Q: The target is the antitoxin HicB from Pseudomonadota, with this sequence: MRYPIEVFWSEEDEGYIAVAPDLPGASAWGKTEAGAIKELRTAVELWIKAAKKVGNPIPKPSDRSDVNYSGKFLMRVPRRLHAELAHAAKSQGISLNQYVLYLLTKGHGERAKRAA

The starting binder is an antibody Fv: VH: QVQLVQSGAEVKKPGASVKVSCKGSGYRFIYFLIHWVRQAPGQRLEWIGEINTYYGIAKYNQKFKGRVTLTVDISASTAYMELSSLRSEDTAVYYCARSFSGASLGLRIWGQGTLVTVSS VL: DVVMTQSPLSLPVTPGEPASISCRSSQSLLNSKGKNLLNWYLQKPGQSPQLLIYGASDRASGVPDRFSGSGSGTDFTLKISRVEAEDVGVYYCMQLLHYPFTFGQGTKVEIK

Co-folded model of the target and the binder:
Amino acid sequence: MRYPIEVFWSEEDEGYIAVAPDLPGASAWGKTEAGAIKELRTAVELWIKAAKKVGNPIPKPSDRSDVNYSGKFLMRVPRRLHAELAHAAKSQGISLNQYVLYLLTKGHGERAKRAA
Amino acid sequence: QVQLVQSGAEVKKPGASVKVSCKGSGYRFIYFLIHWVRQAPGQRLEWIGEINTYYGIAKYNQKFKGRVTLTVDISASTAYMELSSLRSEDTAVYYCARSFSGASLGLRIWGQGTLVTVSS
Amino acid sequence: DVVMTQSPLSLPVTPGEPASISCRSSQSLLNSKGKNLLNWYLQKPGQSPQLLIYGASDRASGVPDRFSGSGSGTDFTLKISRVEAEDVGVYYCMQLLHYPFTFGQGTKVEIK
């Protein structure tokens, strides 16, 4: 199973950068697009090996329904905050994911209104 | 424009600690490593360590292990190097530099440097 | 630690003349894929290091073609075919294969 890859020219690095958006910290450079992609495959292998070594979860590849964004991401929160969010979600009769989605949508919407 | 901007010069007494910041802009911070390199007056460049900006996991030059701590604040796109138990020989310019996780280009984008002076 | 040894440490040059800087590593810098993980940097007075050569022989973009790198394994050379006044500064080799990464002592190039 392969992860989506983004390849783009960088003026500052004067070459092609390849990244795997699902695997933050996996990046490579090459003189050509093909060279950057080849180097990225090695970087992805090392990224996954490092994640396994420390017991971090390995993200699933994003599906093709939105080529830029999967709608899924992993975050780590303090244990106390996790518990508070879980309790709040339960008290409202919704899942933790639904409650977190509500908070993110509300908070982001409020920032957008201020910028407008 | 990709750049790394470091905090300003510091003067410290022996035994104190210093925390130097390195703010990345113009690129997606969490896809790259941040390295720290120092240069004492008239001396060679010396690699201190590197940090994975997503996991916050660092590798250190063993010479500094126990005295140096590398951290990141992803929300601020900023890496930090804290050096404790300062000695006069820690007087140096401290640089941050960005690399790819692949080994292809090494350290091409550097911060402007932060002079840390340790004197009594 | 891998020791990087540069020669010469001071290199006064006449403009227009060639210059050559040697870098020797105490361990091979050739990785399992046949790549030499050796970079050359120039540090001009008061500036951050700037990348000249990566992978022993590849010029970074924007670096004049009068700069060239060669060598493999433990012995590497940086050559400047015709030194110009803007080339003044300290040149460092850096190995990026073995932790901790290490630099040479530097070669100060100056106009005589």

Where does it sit?

A: Against target strands and the neighbouring loops and helices. All structures here, and all verdicts on binding, are computed rather than measured. Binder residues are marked HC or LC for heavy or light chain, and unmarked residues are the target's. Numbering is sequential along each chain.

Q: The start is our reference until a design beats it. HC F100 lies against D13, I17 and the S27–W29 strand, HC R108 engages acidic E12–E14, and HC I57 has no steady contact. Would you expect HC I57W, F100I and R108F to destabilise the complex?

A: Yes, it is likely destabilised. No reliable pose emerges, so blaming the lost ring at HC 100 or charge at HC 108 is only an inference.

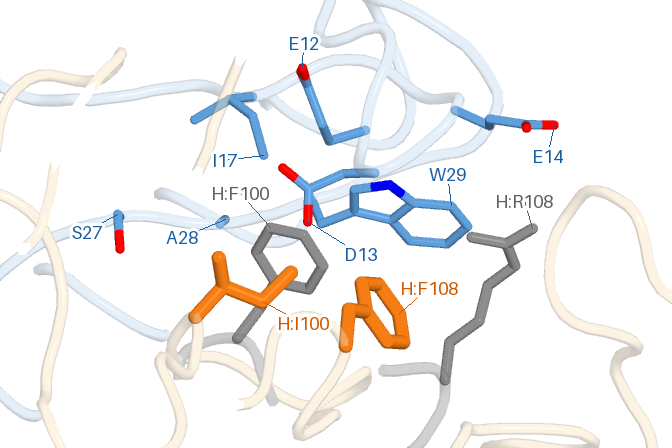
HC F100I and R108F near E12–E14 and W29, with old side chains gray, new ones orange and target residues blue. Only one of the repeated predictions is pictured each time, with dashes for its possible hydrogen bonds; the discussion ignores those that don't recur across predictions.

Q: HC Y55 rests on W47, while HC S99 has no steady partner. Would HC Y55Q with S99G be expected to raise or lower binding?

A: Raise it, most likely, and this becomes the reference. The glutamine still rests on W47 and also hydrogen-bonds to its backbone, while HC N52 gains a bond to the G25 backbone. These bonds may explain the gain, though neither replacement is isolated.

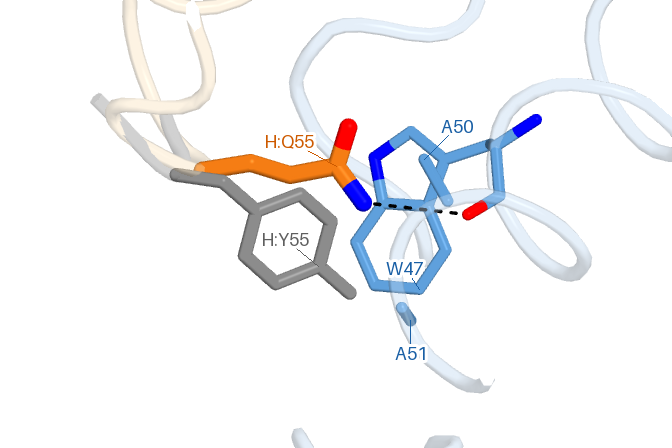
HC Y55Q near W47, A50 and A51, with the old binder overlaid on the new pose.

Q: HC G99 grazes S27, HC F100 covers I17 and the strand, and HC G102 pairs backbones with S27. Which way does predicted binding move with HC G99S, F100D and G102P?

A: No real change is expected. Aspartate gives up I17 but bonds to the W29 backbone. Proline, lacking an amide hydrogen, loses the S27 pairing but meets A28, T42 and A43. The trades may cancel.

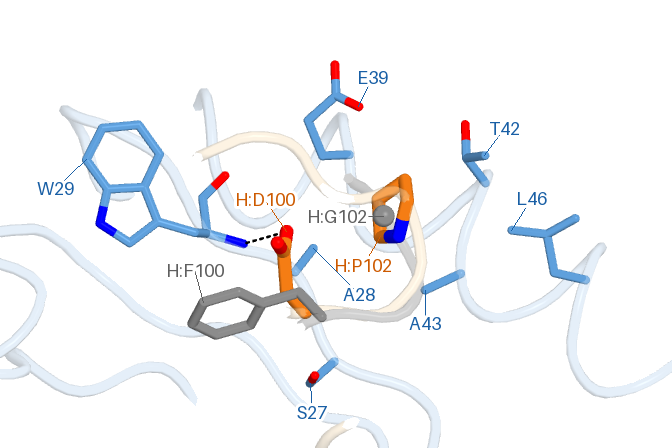
HC F100D and G102P near S27–W29, T42 and A43.

Q: HC L33 brushes G25, while HC N52 and Q55 bond to the G25 and W47 backbones. Is the design with HC L33F, N52S and Q55F modelled as a weaker or stronger partner?

A: Weaker, by prediction. HC F55 spreads over W47, A50, A51 and V54, but both bonds disappear, as does HC G102's to S27. Added nonpolar contact apparently fails to compensate.

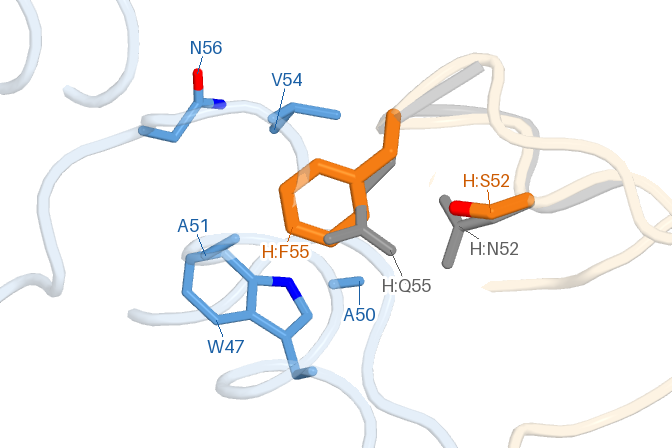
HC Q55F and N52S near W47, A50 and V54, with the old binder overlaid on the new pose.

Q: HC N52 bonds to G25, HC R98 forms a salt bridge with D13, and HC R108 contacts E12 and D13. Would you expect HC N52I, R98G and R108V to destabilise the complex?

A: Yes, probably severely. The new contacts cannot be placed, but removing positive charges beside an acidic patch is a plausible cause.

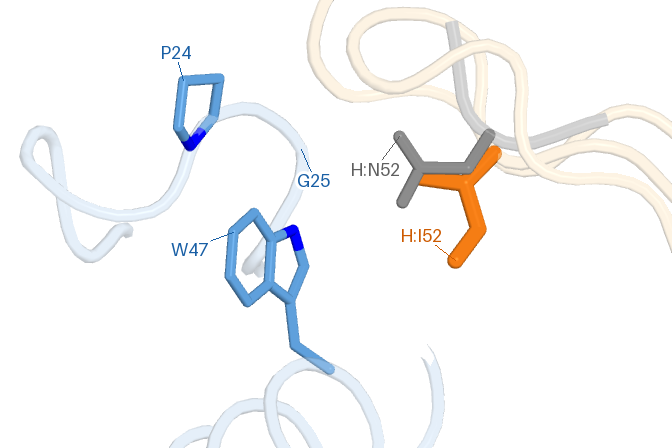
HC N52I near P24, G25 and W47.

Q: HC Y54 touches P24 and W47, HC Q55 bonds to W47, and LC K33 engages E39 and T42. Are HC Y54I and Q55M with LC K33H predicted to raise or lower binding?

A: Lower it sharply, most likely. With no trustworthy pose, I can only suspect the combined loss of a ring, an amide and a charge.

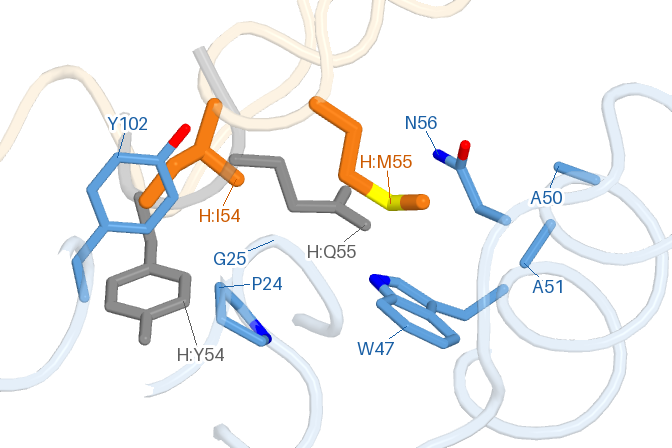
HC Q55M and Y54I near P24, W47 and A50.

Q: HC Y31 lies on V19, P21 and P24, and HC I109 on E12. Which way does computed binding move with HC Y31L and I109W?

A: It is predicted to stay about level. Leucine keeps V19 but loses the prolines, while tryptophan adds a hydrogen bond to D13, perhaps offsetting that.

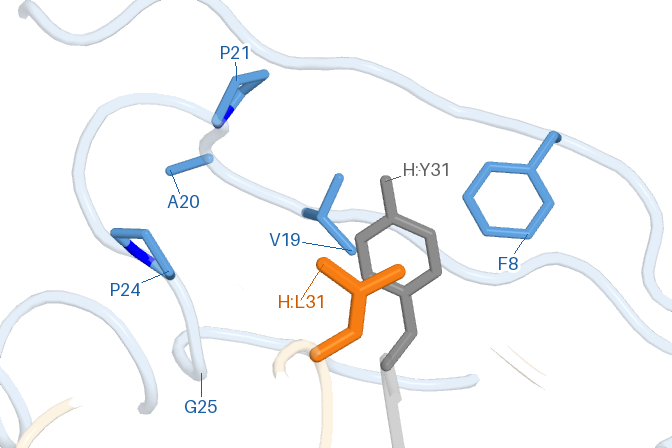
HC Y31L near V19, P21 and P24.

Q: HC F100 covers I17 and the strand, HC G102 pairs with S27, and LC S61 bonds to E14. Are HC F100Y and G102S with LC S61R expected to make a weaker or stronger partner?

A: Stronger, the predictions say, and this is the new reference. Tyrosine keeps the ring's contacts and bonds to D13. Serine preserves the backbone pairing and touches E39. Arginine forms salt bridges with E12 and E14. A better match to the acidic patch seems likely, though the replacements share the credit.

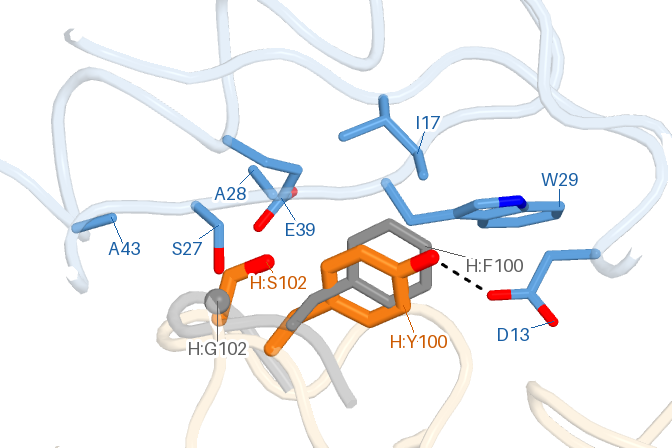
HC F100Y and G102S near D13, I17, S27–W29 and E39.

Q: HC G99 now has no steady contact, and HC I109 leans on E12. Would you expect HC G99S and I109H to destabilise the complex?

A: No, it is likely stabilised, and both carry forward into the reference. Histidine hydrogen-bonds to D13. The restored serine has no steady partner but may shape the loop, since HC S101 regains a backbone bond to S27.

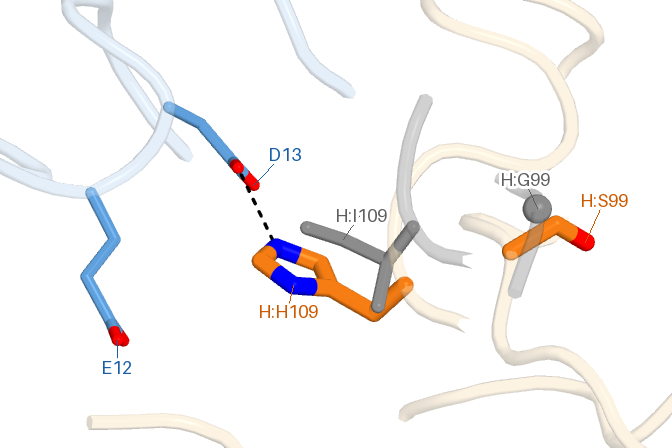
HC I109H and G99S near E12 and D13.

Q: HC H109 bonds to D13, and LC K33 to E39 and T42. Would HC H109I with LC K33N be expected to raise or lower binding?

A: Neither, most likely, so the reference stays. Those bonds go, but the asparagine touches K38 and HC R108 gains a salt bridge with E12, possibly compensating.

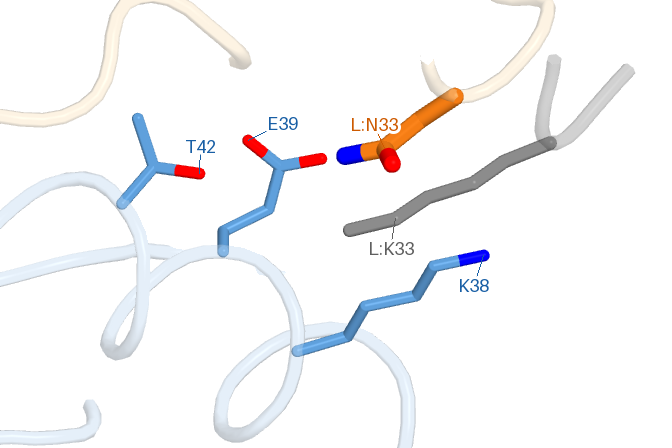
LC K33N near K38, E39 and T42.

Q: HC Y54 sits against P24 and W47, and HC L105 against D13 and W29. Which way does predicted binding move with HC Y54V and L105Y?

A: Steeply downward, as modelled. Valine exchanges W47 for Y102, and LC K33 loses its salt bridge with E39. These losses may outweigh the new tyrosine's bond to the D13 backbone.

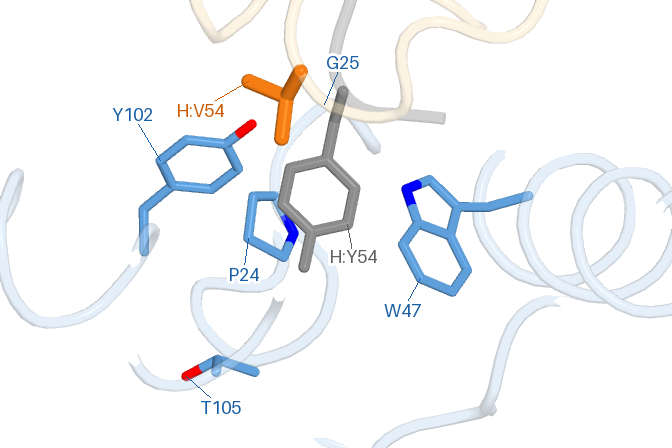
HC Y54V near P24, W47 and Y102.

Q: HC I57 now touches A50 and V54, and HC L105 touches D13 and W29. Is the HC I57W and L105K design expected to be weaker or stronger?

A: Much weaker, by prediction. Lysine keeps W29 and bonds to the D13 backbone, but tryptophan keeps only A50, and HC N52 and Q55 lose their bonds to the target backbone. The bulky ring may displace their loop.

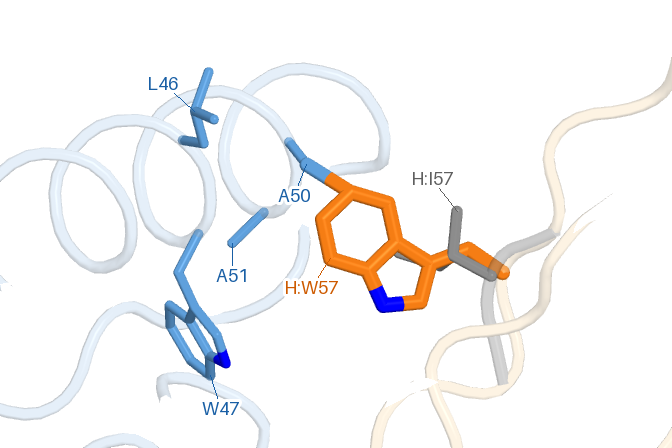
HC I57W near W47 and A50, with the old binder overlaid on the new pose.

Q: HC N52 bonds to G25, and LC D58 pairs with K31. Would you expect HC N52V and LC D58E to destabilise the complex?

A: Yes, probably greatly. Glutamate keeps the salt bridge, but valine's side chain cannot hydrogen-bond. HC Y54 also leaves W47 and HC Q55 loses its bond there, suggesting that the asparagine positions this loop.

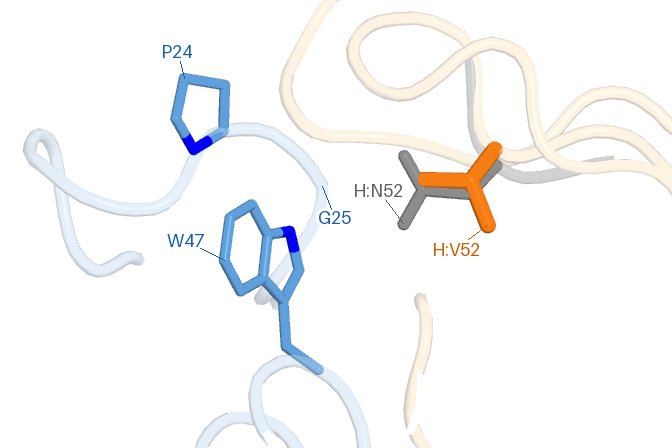
HC N52V near P24, G25 and W47.

Q: HC Y54 contacts P24 and W47, while LC R61 engages E14 and the E11 backbone. Is HC Y54V with LC R61H predicted to raise or lower binding?

A: Lower it, most likely. Valine retains only P24. Histidine hydrogen-bonds to E14 but loses the salt bridge and the reach to E11. Either replacement could be responsible.

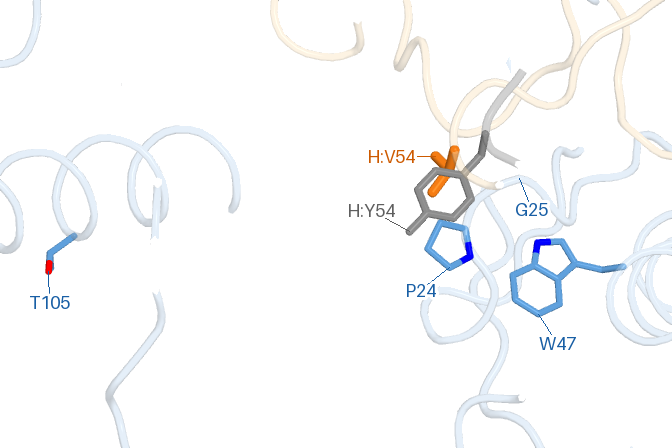
HC Y54V near P24, G25 and W47.

Q: HC S102 pairs with S27 and touches A28, and HC Y54 spans P24 and W47. Which way does modelled binding move with HC Y54M and S102F?

A: Far downward, in the prediction. Methionine trades W47 for Y102. Phenylalanine keeps the pairing and reaches E39, T42 and A43, but may crowd LC K33, whose salt bridge disappears.

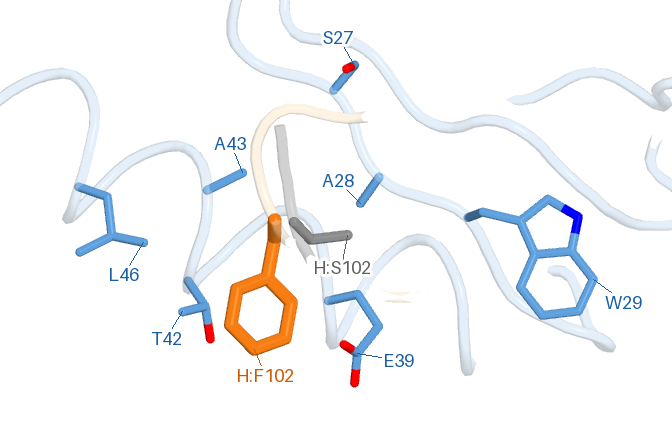
HC S102F near S27, E39, T42 and A43.

Q: HC F32 only skims I17 and S27, and HC Y54 rests on P24 and W47. Are HC F32T and Y54F expected to make a weaker or stronger partner?

A: A weaker one is predicted. Threonine makes no steady contact, while phenylalanine keeps both partners and adds Y102 and K106. The contacts do not readily explain the drop.

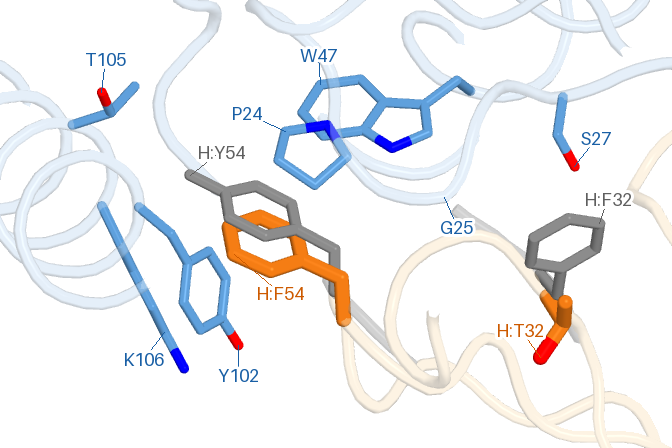
HC Y54F and F32T near P24, S27, W47 and Y102.

Q: HC Y100 bonds to D13 and covers the strand, and HC L105 touches D13 and W29. Would you expect HC Y100F and L105Y to destabilise the complex?

A: Yes, it is likely destabilised. HC Y105 bonds to the D13 backbone, but HC F100 lacks the hydroxyl that engaged D13, and neighbouring bonds to W29, E12 and E39 vanish. That is probably a net loss.

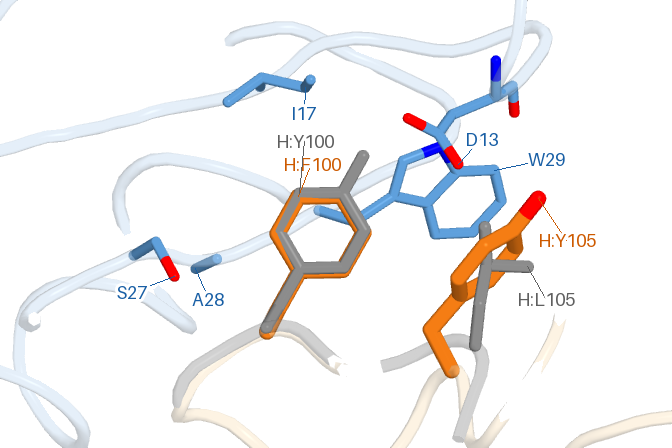
HC Y100F and L105Y near D13, I17 and W29.

Q: Which design comes out best overall?

A: The one carrying HC Y55Q, F100Y, G102S and I109H with LC S61R, which is predicted to bind far better than the start: VH: QVQLVQSGAEVKKPGASVKVSCKGSGYRFIYFLIHWVRQAPGQRLEWIGEINTYQGIAKYNQKFKGRVTLTVDISASTAYMELSSLRSEDTAVYYCARSYSSASLGLRHWGQGTLVTVSS VL: DVVMTQSPLSLPVTPGEPASISCRSSQSLLNSKGKNLLNWYLQKPGQSPQLLIYGASDRARGVPDRFSGSGSGTDFTLKISRVEAEDVGVYYCMQLLHYPFTFGQGTKVEIK

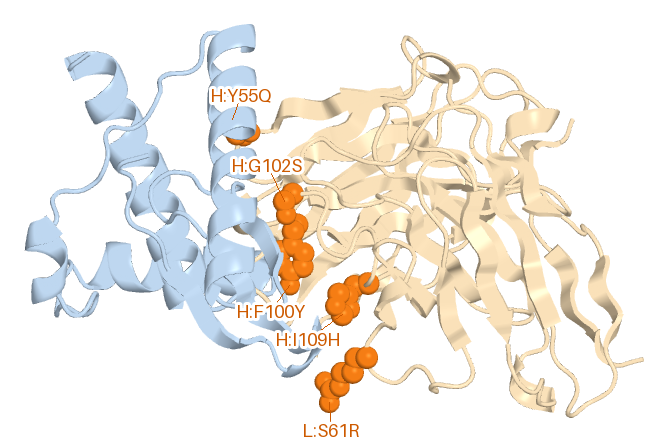
The whole complex, with the target pale blue, the binder pale orange and side chains that differ from the start as orange spheres.

Q: What does this target want from a binder?

A: Replacements come in groups, so each position's role is inferred. Along G25–W29, the predictions favor backbone pairing through small residues at HC 101 and 102, flanked by tyrosine at HC 100 and leucine at HC 105. At acidic E11–E14, they favor positive charges and hydrogen-bond donors: HC R98, HC R108 and LC R61, with HC 109 more tolerant. Around P24, G25 and W47, they favor tyrosine at HC 54 between amides at HC 52 and 55 that reach the target backbone.

They disfavor designs that remove those arginines, replace HC N52, Y54 or L105, or put bulky rings at HC 57 or 102.